Minibinder replacements against an Actinomycetes ester cyclase

The target is an ester cyclase from Actinomycetes.

Target sequence: MSTPEQNKAVLERYYEECLNKGNLDVIYEGATEDHISHGTAANGKEGVEHLKEWVRLQRASFPDLHVTVDDWILEGNKVVSRFTARGTHTGDDYAGLIPAQGRKLEIPGIVIDEFDDAGKIVESWFSMDSYDLATQLGAFDAPPA

Starting binder sequence: EKKELSFSDRVIIFFLKFFLKKTKNPEVRKLLEELIERVEEGKEVDVEGLEYVKDNFKNPTVKKIVEQLIIFVKNRDSVDIRELFALIDLVL

Computed backbone of the complex, before any changes:
Amino acid sequence: MSTPEQNKAVLERYYEECLNKGNLDVIYEGATEDHISHGTAANGKEGVEHLKEWVRLQRASFPDLHVTVDDWILEGNKVVSRFTARGTHTGDDYAGLIPAQGRKLEIPGIVIDEFDDAGKIVESWFSMDSYDLATQLGAFDAPPA
Amino acid sequence: EKKELSFSDRVIIFFLKFFLKKTKNPEVRKLLEELIERVEEGKEVDVEGLEYVKDNFKNPTVKKIVEQLIIFVKNRDSVDIRELFALIDLVL
């Protein structure tokens, strides 16, 4: 049975290796095959591959993506991460909608991750203000000349 | 081409482009492209066109987003844009 500190360590590795360095296969070490993610494009769908694809797309838009966890809350089999995501929008259009214009992103979010007894992430709830994100990336600015 | 687009016009264009990504139906895609062009030309938004787009989608969240956009088009002060974006998170 994993401890709250062991569960946190799984997430620390995920943030550093997967999100910050782009070592996407680390997801298979930390999450179950049938992992369910909420608050992403794969919302409620079963399959860790959906989380991996989501991370790949974020890094495709922000090649310099860097996530800092500002606060950790550990309670039973759940870990809450309050994070700040930073990057420069120099890669792919975000969500195929917002053209890359070199805008800097700095946006807070919260994730709740639920673990099984073996220390694997089985379900995650992601929350972030997508209007704030779109605004920071220039989605509502006048088109370039 | 584009001229003096208001903030609300730019929000409308953003959502029309979002709907364009959510459908493969060529007829609906052509209608969405025409709606975008009309907004870019400063013309009034075709509510009947938006109703047709809404009826095309089966996903209830996407349909709700179109419905809220229709309300926003009819009265630019009637919809909290942040709430509209909260719905988009579920399908983005």

All structures here are computed, and every statement about binding comes from a prediction of interface quality rather than a measurement.

The first candidate carries R10T+R82F. Binder R10, in helix 1, lies against target F140, D141 and A142 and hydrogen-bonds to the F140 backbone, while R82, in helix 5, touches target Y131 and forms a salt bridge with D129. The candidate scores below the starting design, which remains the parent sequence. No reliable binding pose emerges. Losing both polar anchors may be responsible, but their effects cannot be separated.

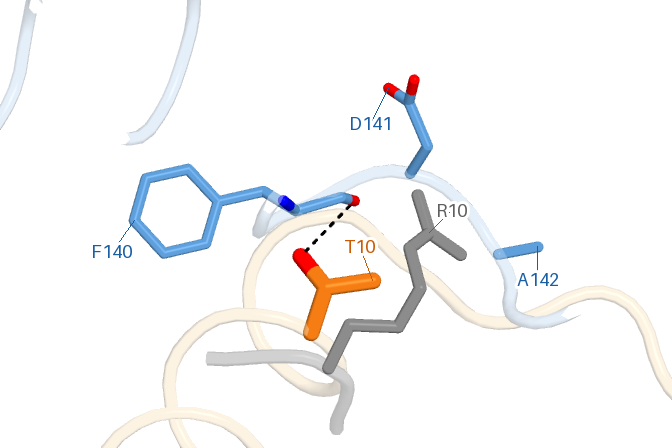
R10T beside target F140, D141 and A142, with the old side chain in gray, the new one in orange and target residues in blue. Throughout, dashed lines are the polar contacts of just the one model drawn; the description keeps to bonds found in a majority of the models.

F7R replaces a helix 1 ring that rests against target F140. It outperforms the parent sequence in silico and is carried forward. R7 keeps the F140 contact and hydrogen-bonds to target Y131 and T135, probably because its long chain reaches hydroxyl groups with a polar tip that phenylalanine lacks. Elsewhere, binder D89 gains a backbone hydrogen bond with target A41 and L90 meets target N43, while R10 loses its bond to F140.

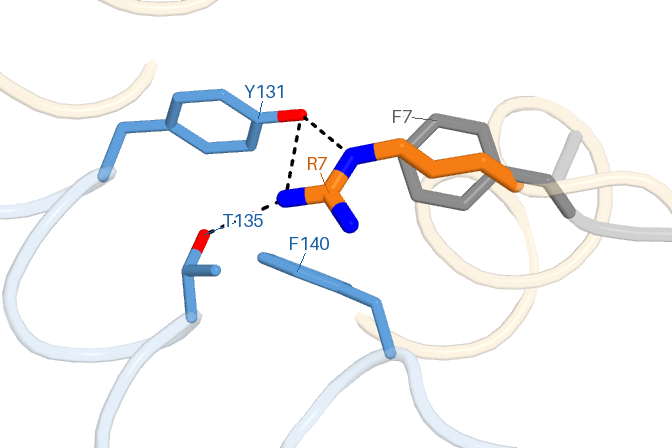
F7R with target Y131, T135 and F140.

R10Y changes the binder arginine that now simply lies along target F140, D141 and A142. The candidate scores level with the parent sequence and is not kept. Y10 preserves those contacts and adds target P143, but the recent contacts with A41 and N43 disappear. A broad ring seems able to cover this loop about as well as an arginine that makes no hydrogen bond.

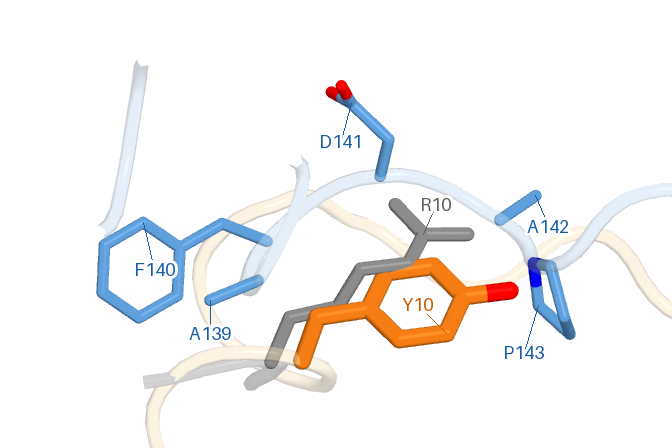
R10Y along the target loop from A139 to P143.

R82H alters the binder residue that touches target Y131 and D129 and pairs with the latter's charge. Scoring above the parent sequence, it takes that role. H82 touches both residues, with a hydrogen bond to D129 in place of the salt bridge. The compact, less flexible histidine may fit more readily here, and a full positive charge appears unnecessary.

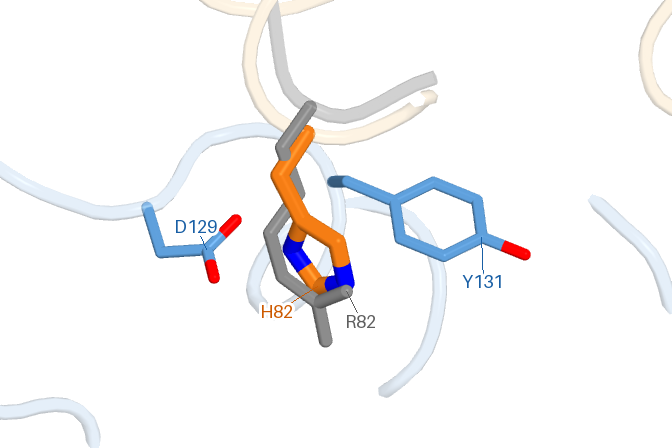
R82H with target D129 and Y131.

F85L+L90I changes two helix 5 residues: F85 sits against target S130, Y131 and F140, and L90 against target N43. This candidate underperforms by a wide margin in silico and is dropped. I90 still meets N43, but L85 reaches only Y131 and F140, and binder D89 loses its backbone bond with target A41. Leucine may leave unfilled some space the ring occupied, although the branched I90 could share the blame.

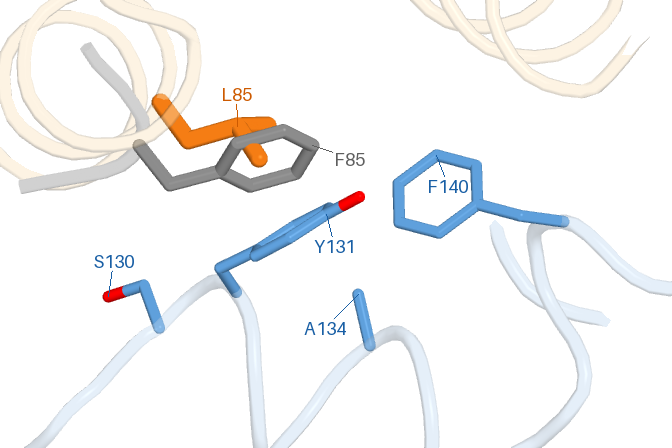
F85L with target S130, Y131, A134 and F140.

I81P replaces a helix 5 isoleucine that leans on target Y131. The result scores below the parent sequence. P81 still touches Y131, but neighboring H82 fits less closely against target D129. Proline lacks a backbone NH and restricts the chain, so it may distort this part of the helix.

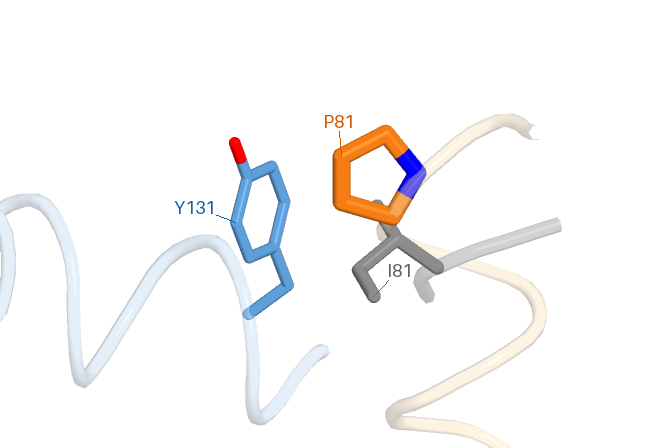
I81P beside target Y131.

F85V changes only the binder ring that spans target S130, Y131 and F140. In silico, it underperforms the parent sequence. Like leucine, valine keeps Y131 and F140 but misses S130. Binder K21 gains a hydrogen bond to the target G96 backbone, while the bonds from R7 to target T135 and from D89 to target A41 are lost. Position 85 likely needs the breadth of a ring to span all three partners.

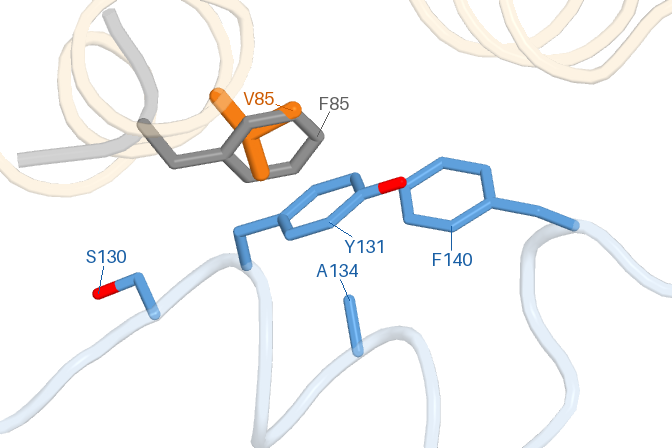
F85V with target S130, Y131, A134 and F140.

R10Y is next tried in the parent sequence containing H82, where R10 lies along target F140 to A142 and also hydrogen-bonds to the D141 backbone. Here it scores below the parent sequence. Y10 again extends to target P143 but makes no hydrogen bond. The difference from the earlier result may be that the arginine now has a bond to lose.

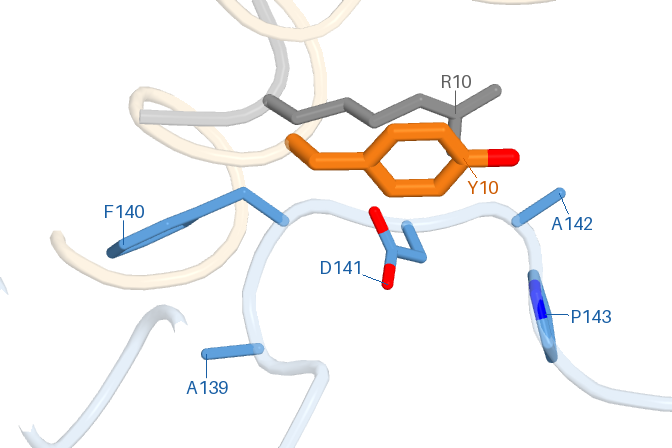
R10Y with target A139, F140, D141, A142 and P143.

I88Y+L90Q replaces I88, a helix 5 residue with no consistent partner on the target, and L90, which touches target N43. The pair outperforms the parent sequence in silico, and both replacements are retained. Y88 settles against target S130, Q90 forms a backbone hydrogen bond with N43, and R7 gains a salt bridge to target D141. Meanwhile, H82 lets go of target D129 and F14 of target A139. The added aromatic surface and polar bonds plausibly outweigh these losses, but neither replacement can be credited alone.

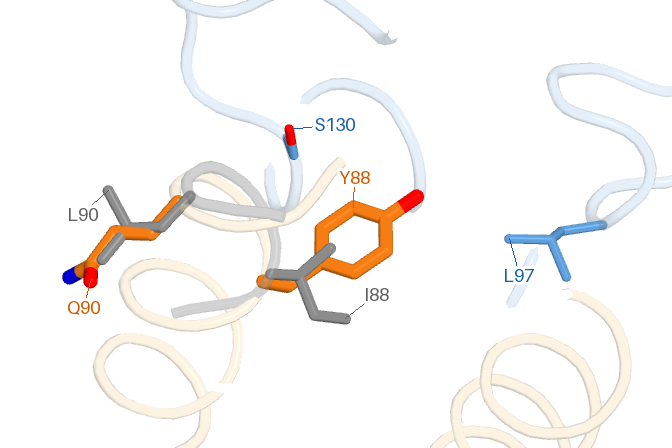
I88Y+L90Q near target L97 and S130, with the old binder laid onto the new pose.

R10I+K17Y acts on helix 1, where R10 covers target F140 to A142 and bonds to the D141 backbone, and K17 only grazes target L97. The candidate falls far below the parent sequence. I10 touches target F140, A142 and P143, while Y17 and I13 reach target P144 and L5 meets P143. However, both R10 and R7 lose their links to D141, and Y88 leaves target S130. Extra contact with the prolines apparently fails to compensate, though either replacement could be the cause.

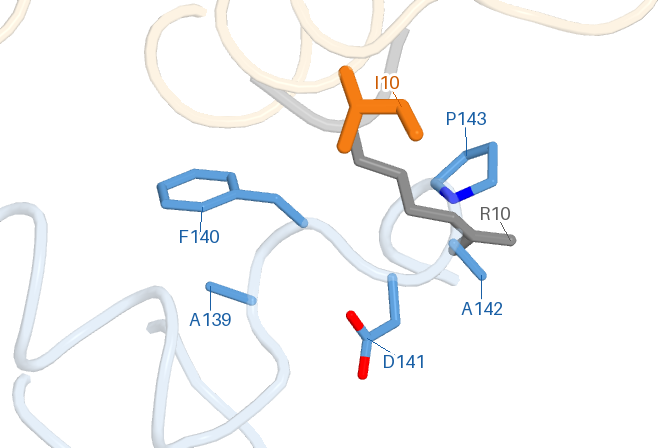
R10I along target residues A139 to P143.

R7K+N25D changes R7, which touches target F140, hydrogen-bonds to Y131 and T135 and pairs with D141, together with N25, a binder loop residue that makes no regular contact. It performs on a par with the parent sequence, which stays in place. K7 keeps F140 and the Y131 bond, and D25 remains out of the interface. The links to T135 and D141 may therefore be dispensable.

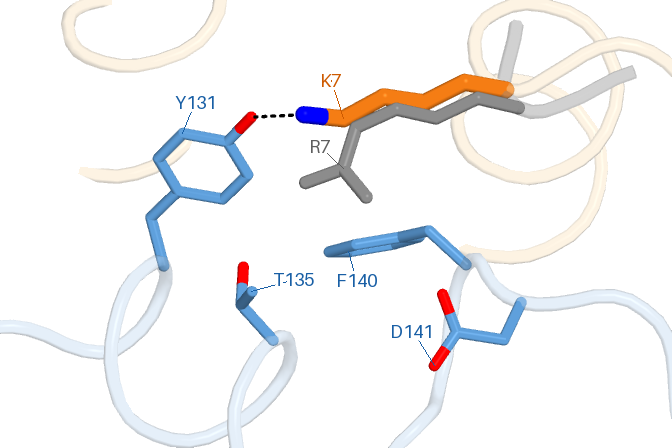
R7K with target Y131, T135, F140 and D141.

Y88E replaces the binder ring lying against target S130. It scores far below the parent sequence. E88 only brushes S130, and R7 loses its salt bridge, although H82 regains a hydrogen bond to target D129. Glutamate offers less surface than tyrosine and probably brings an unwelcome charge near the nonpolar target A95 and L97.

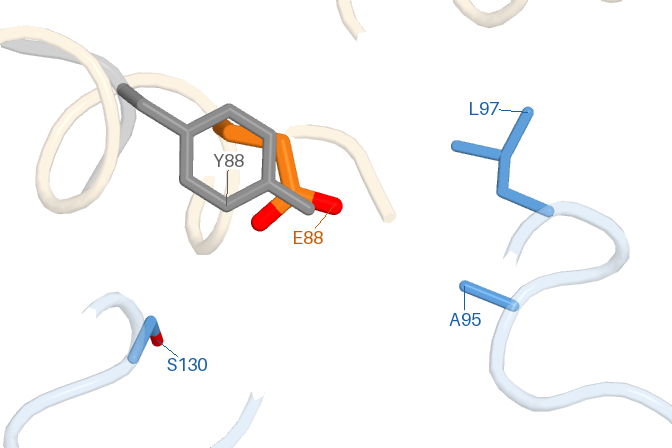
Y88E with target A95, L97 and S130.

R7K alone again alters the arginine that engages target Y131, T135, F140 and D141. The in silico result is essentially unchanged, and the parent sequence keeps R7. Lysine holds the Y131 hydrogen bond and the F140 contact, suggesting that a long chain ending in a donor is enough here.

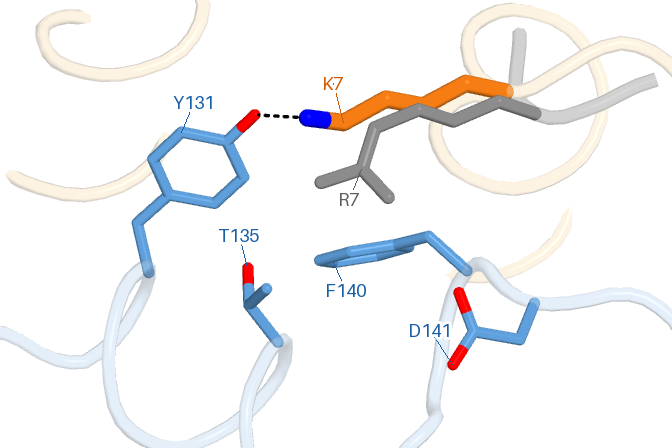
R7K on its own, beside target Y131, T135, F140 and D141.

E4D shortens a binder loop residue that only skims target A142. It scores about even with the parent sequence and is not adopted. D4 has no lasting contact, and the salt bridge from R7 to target D141 disappears. Both interactions seem to contribute little.

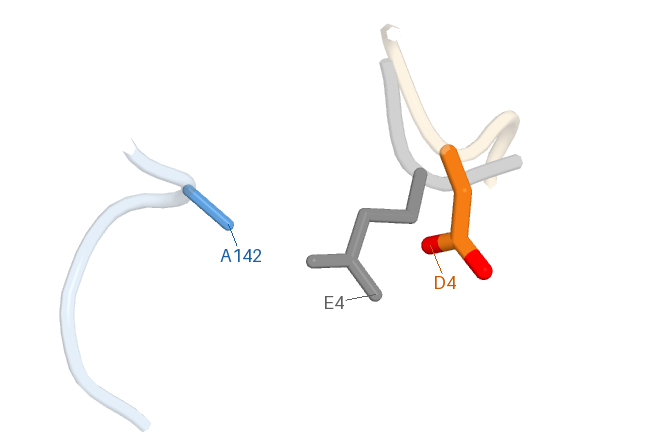
E4D near target A142.

R10P replaces the helix 1 arginine that runs along target F140 to A142 and bonds to the D141 backbone. The candidate underperforms heavily in silico. P10 touches only F140, and R7 loses its hold on target Y131, T135 and F140. Proline likely disturbs the helix as well as removing a long side chain, which would explain why the damage spreads.

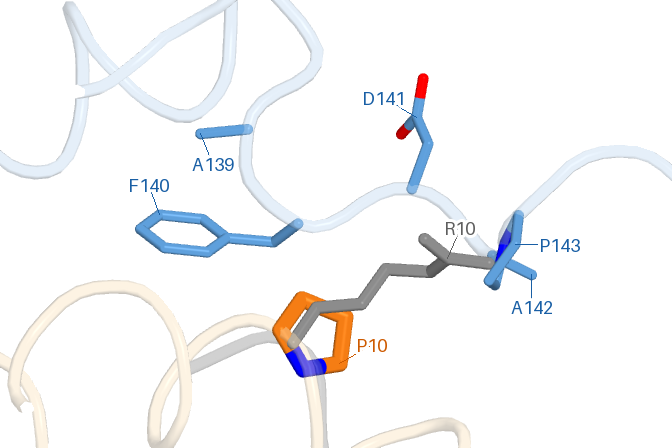
R10P beside the target loop from A139 to P143.

H82F+Y88Q changes the helix 5 residues that touch target Y131 and S130, respectively. It scores far below the parent sequence. The binder adopts a different pose, with F82 against target T40, M128 and S130, a backbone hydrogen bond from F82 to S130, and Q88 beside target A95. A new nonpolar ring at 82, the missing ring at 88, or both may drive the shift.

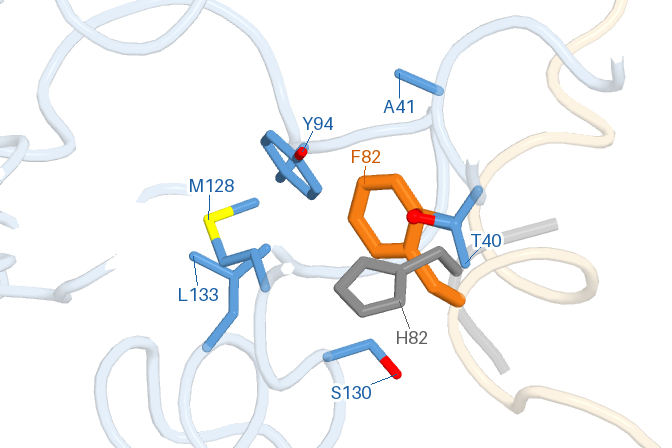
H82F with target T40, A41, Y94, M128, S130 and L133, with the old binder laid onto the new pose.

The best design overall carries F7R+R82H+I88Y+L90Q. It scores far above the starting design, and its interface is predicted with confidence.

Final binder sequence: EKKELSRSDRVIIFFLKFFLKKTKNPEVRKLLEELIERVEEGKEVDVEGLEYVKDNFKNPTVKKIVEQLIIFVKNRDSVDIHELFALYDQVL

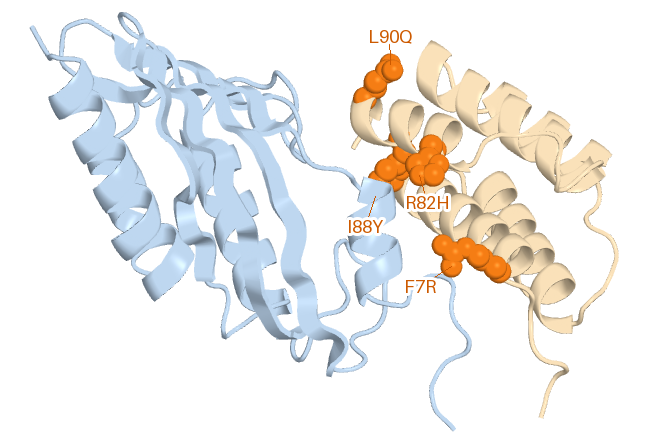
The final complex, with the target in pale blue, the binder in pale orange and side chains that differ from the start as orange spheres.

The predictions favor a binder that surrounds target F140 and Y131 using helices 1 and 5. On helix 1, they favor arginine or lysine at 7 to bond with Y131, and arginine at 10 to follow the F140 to A142 loop and bond to its backbone. Binder V11 and F14 add nonpolar contact with F140, F14 also covers target L97 and I98, and K21 touches L97, although these three binder positions are untested.

On helix 5, the predictions favor isoleucine at 81 and histidine at 82 against target Y131, phenylalanine at 85 across S130, Y131 and F140, and tyrosine at 88 beside S130. D89 and Q90 complete the modelled interface with hydrogen bonds to target S130 and N43. The predictions disfavor proline at 10 or 81, smaller aliphatic side chains at 85, glutamate at 88, and replacements that give up the backbone bond made by R10. Phenylalanine at 82 is also suspect, though it appears only alongside other replacements.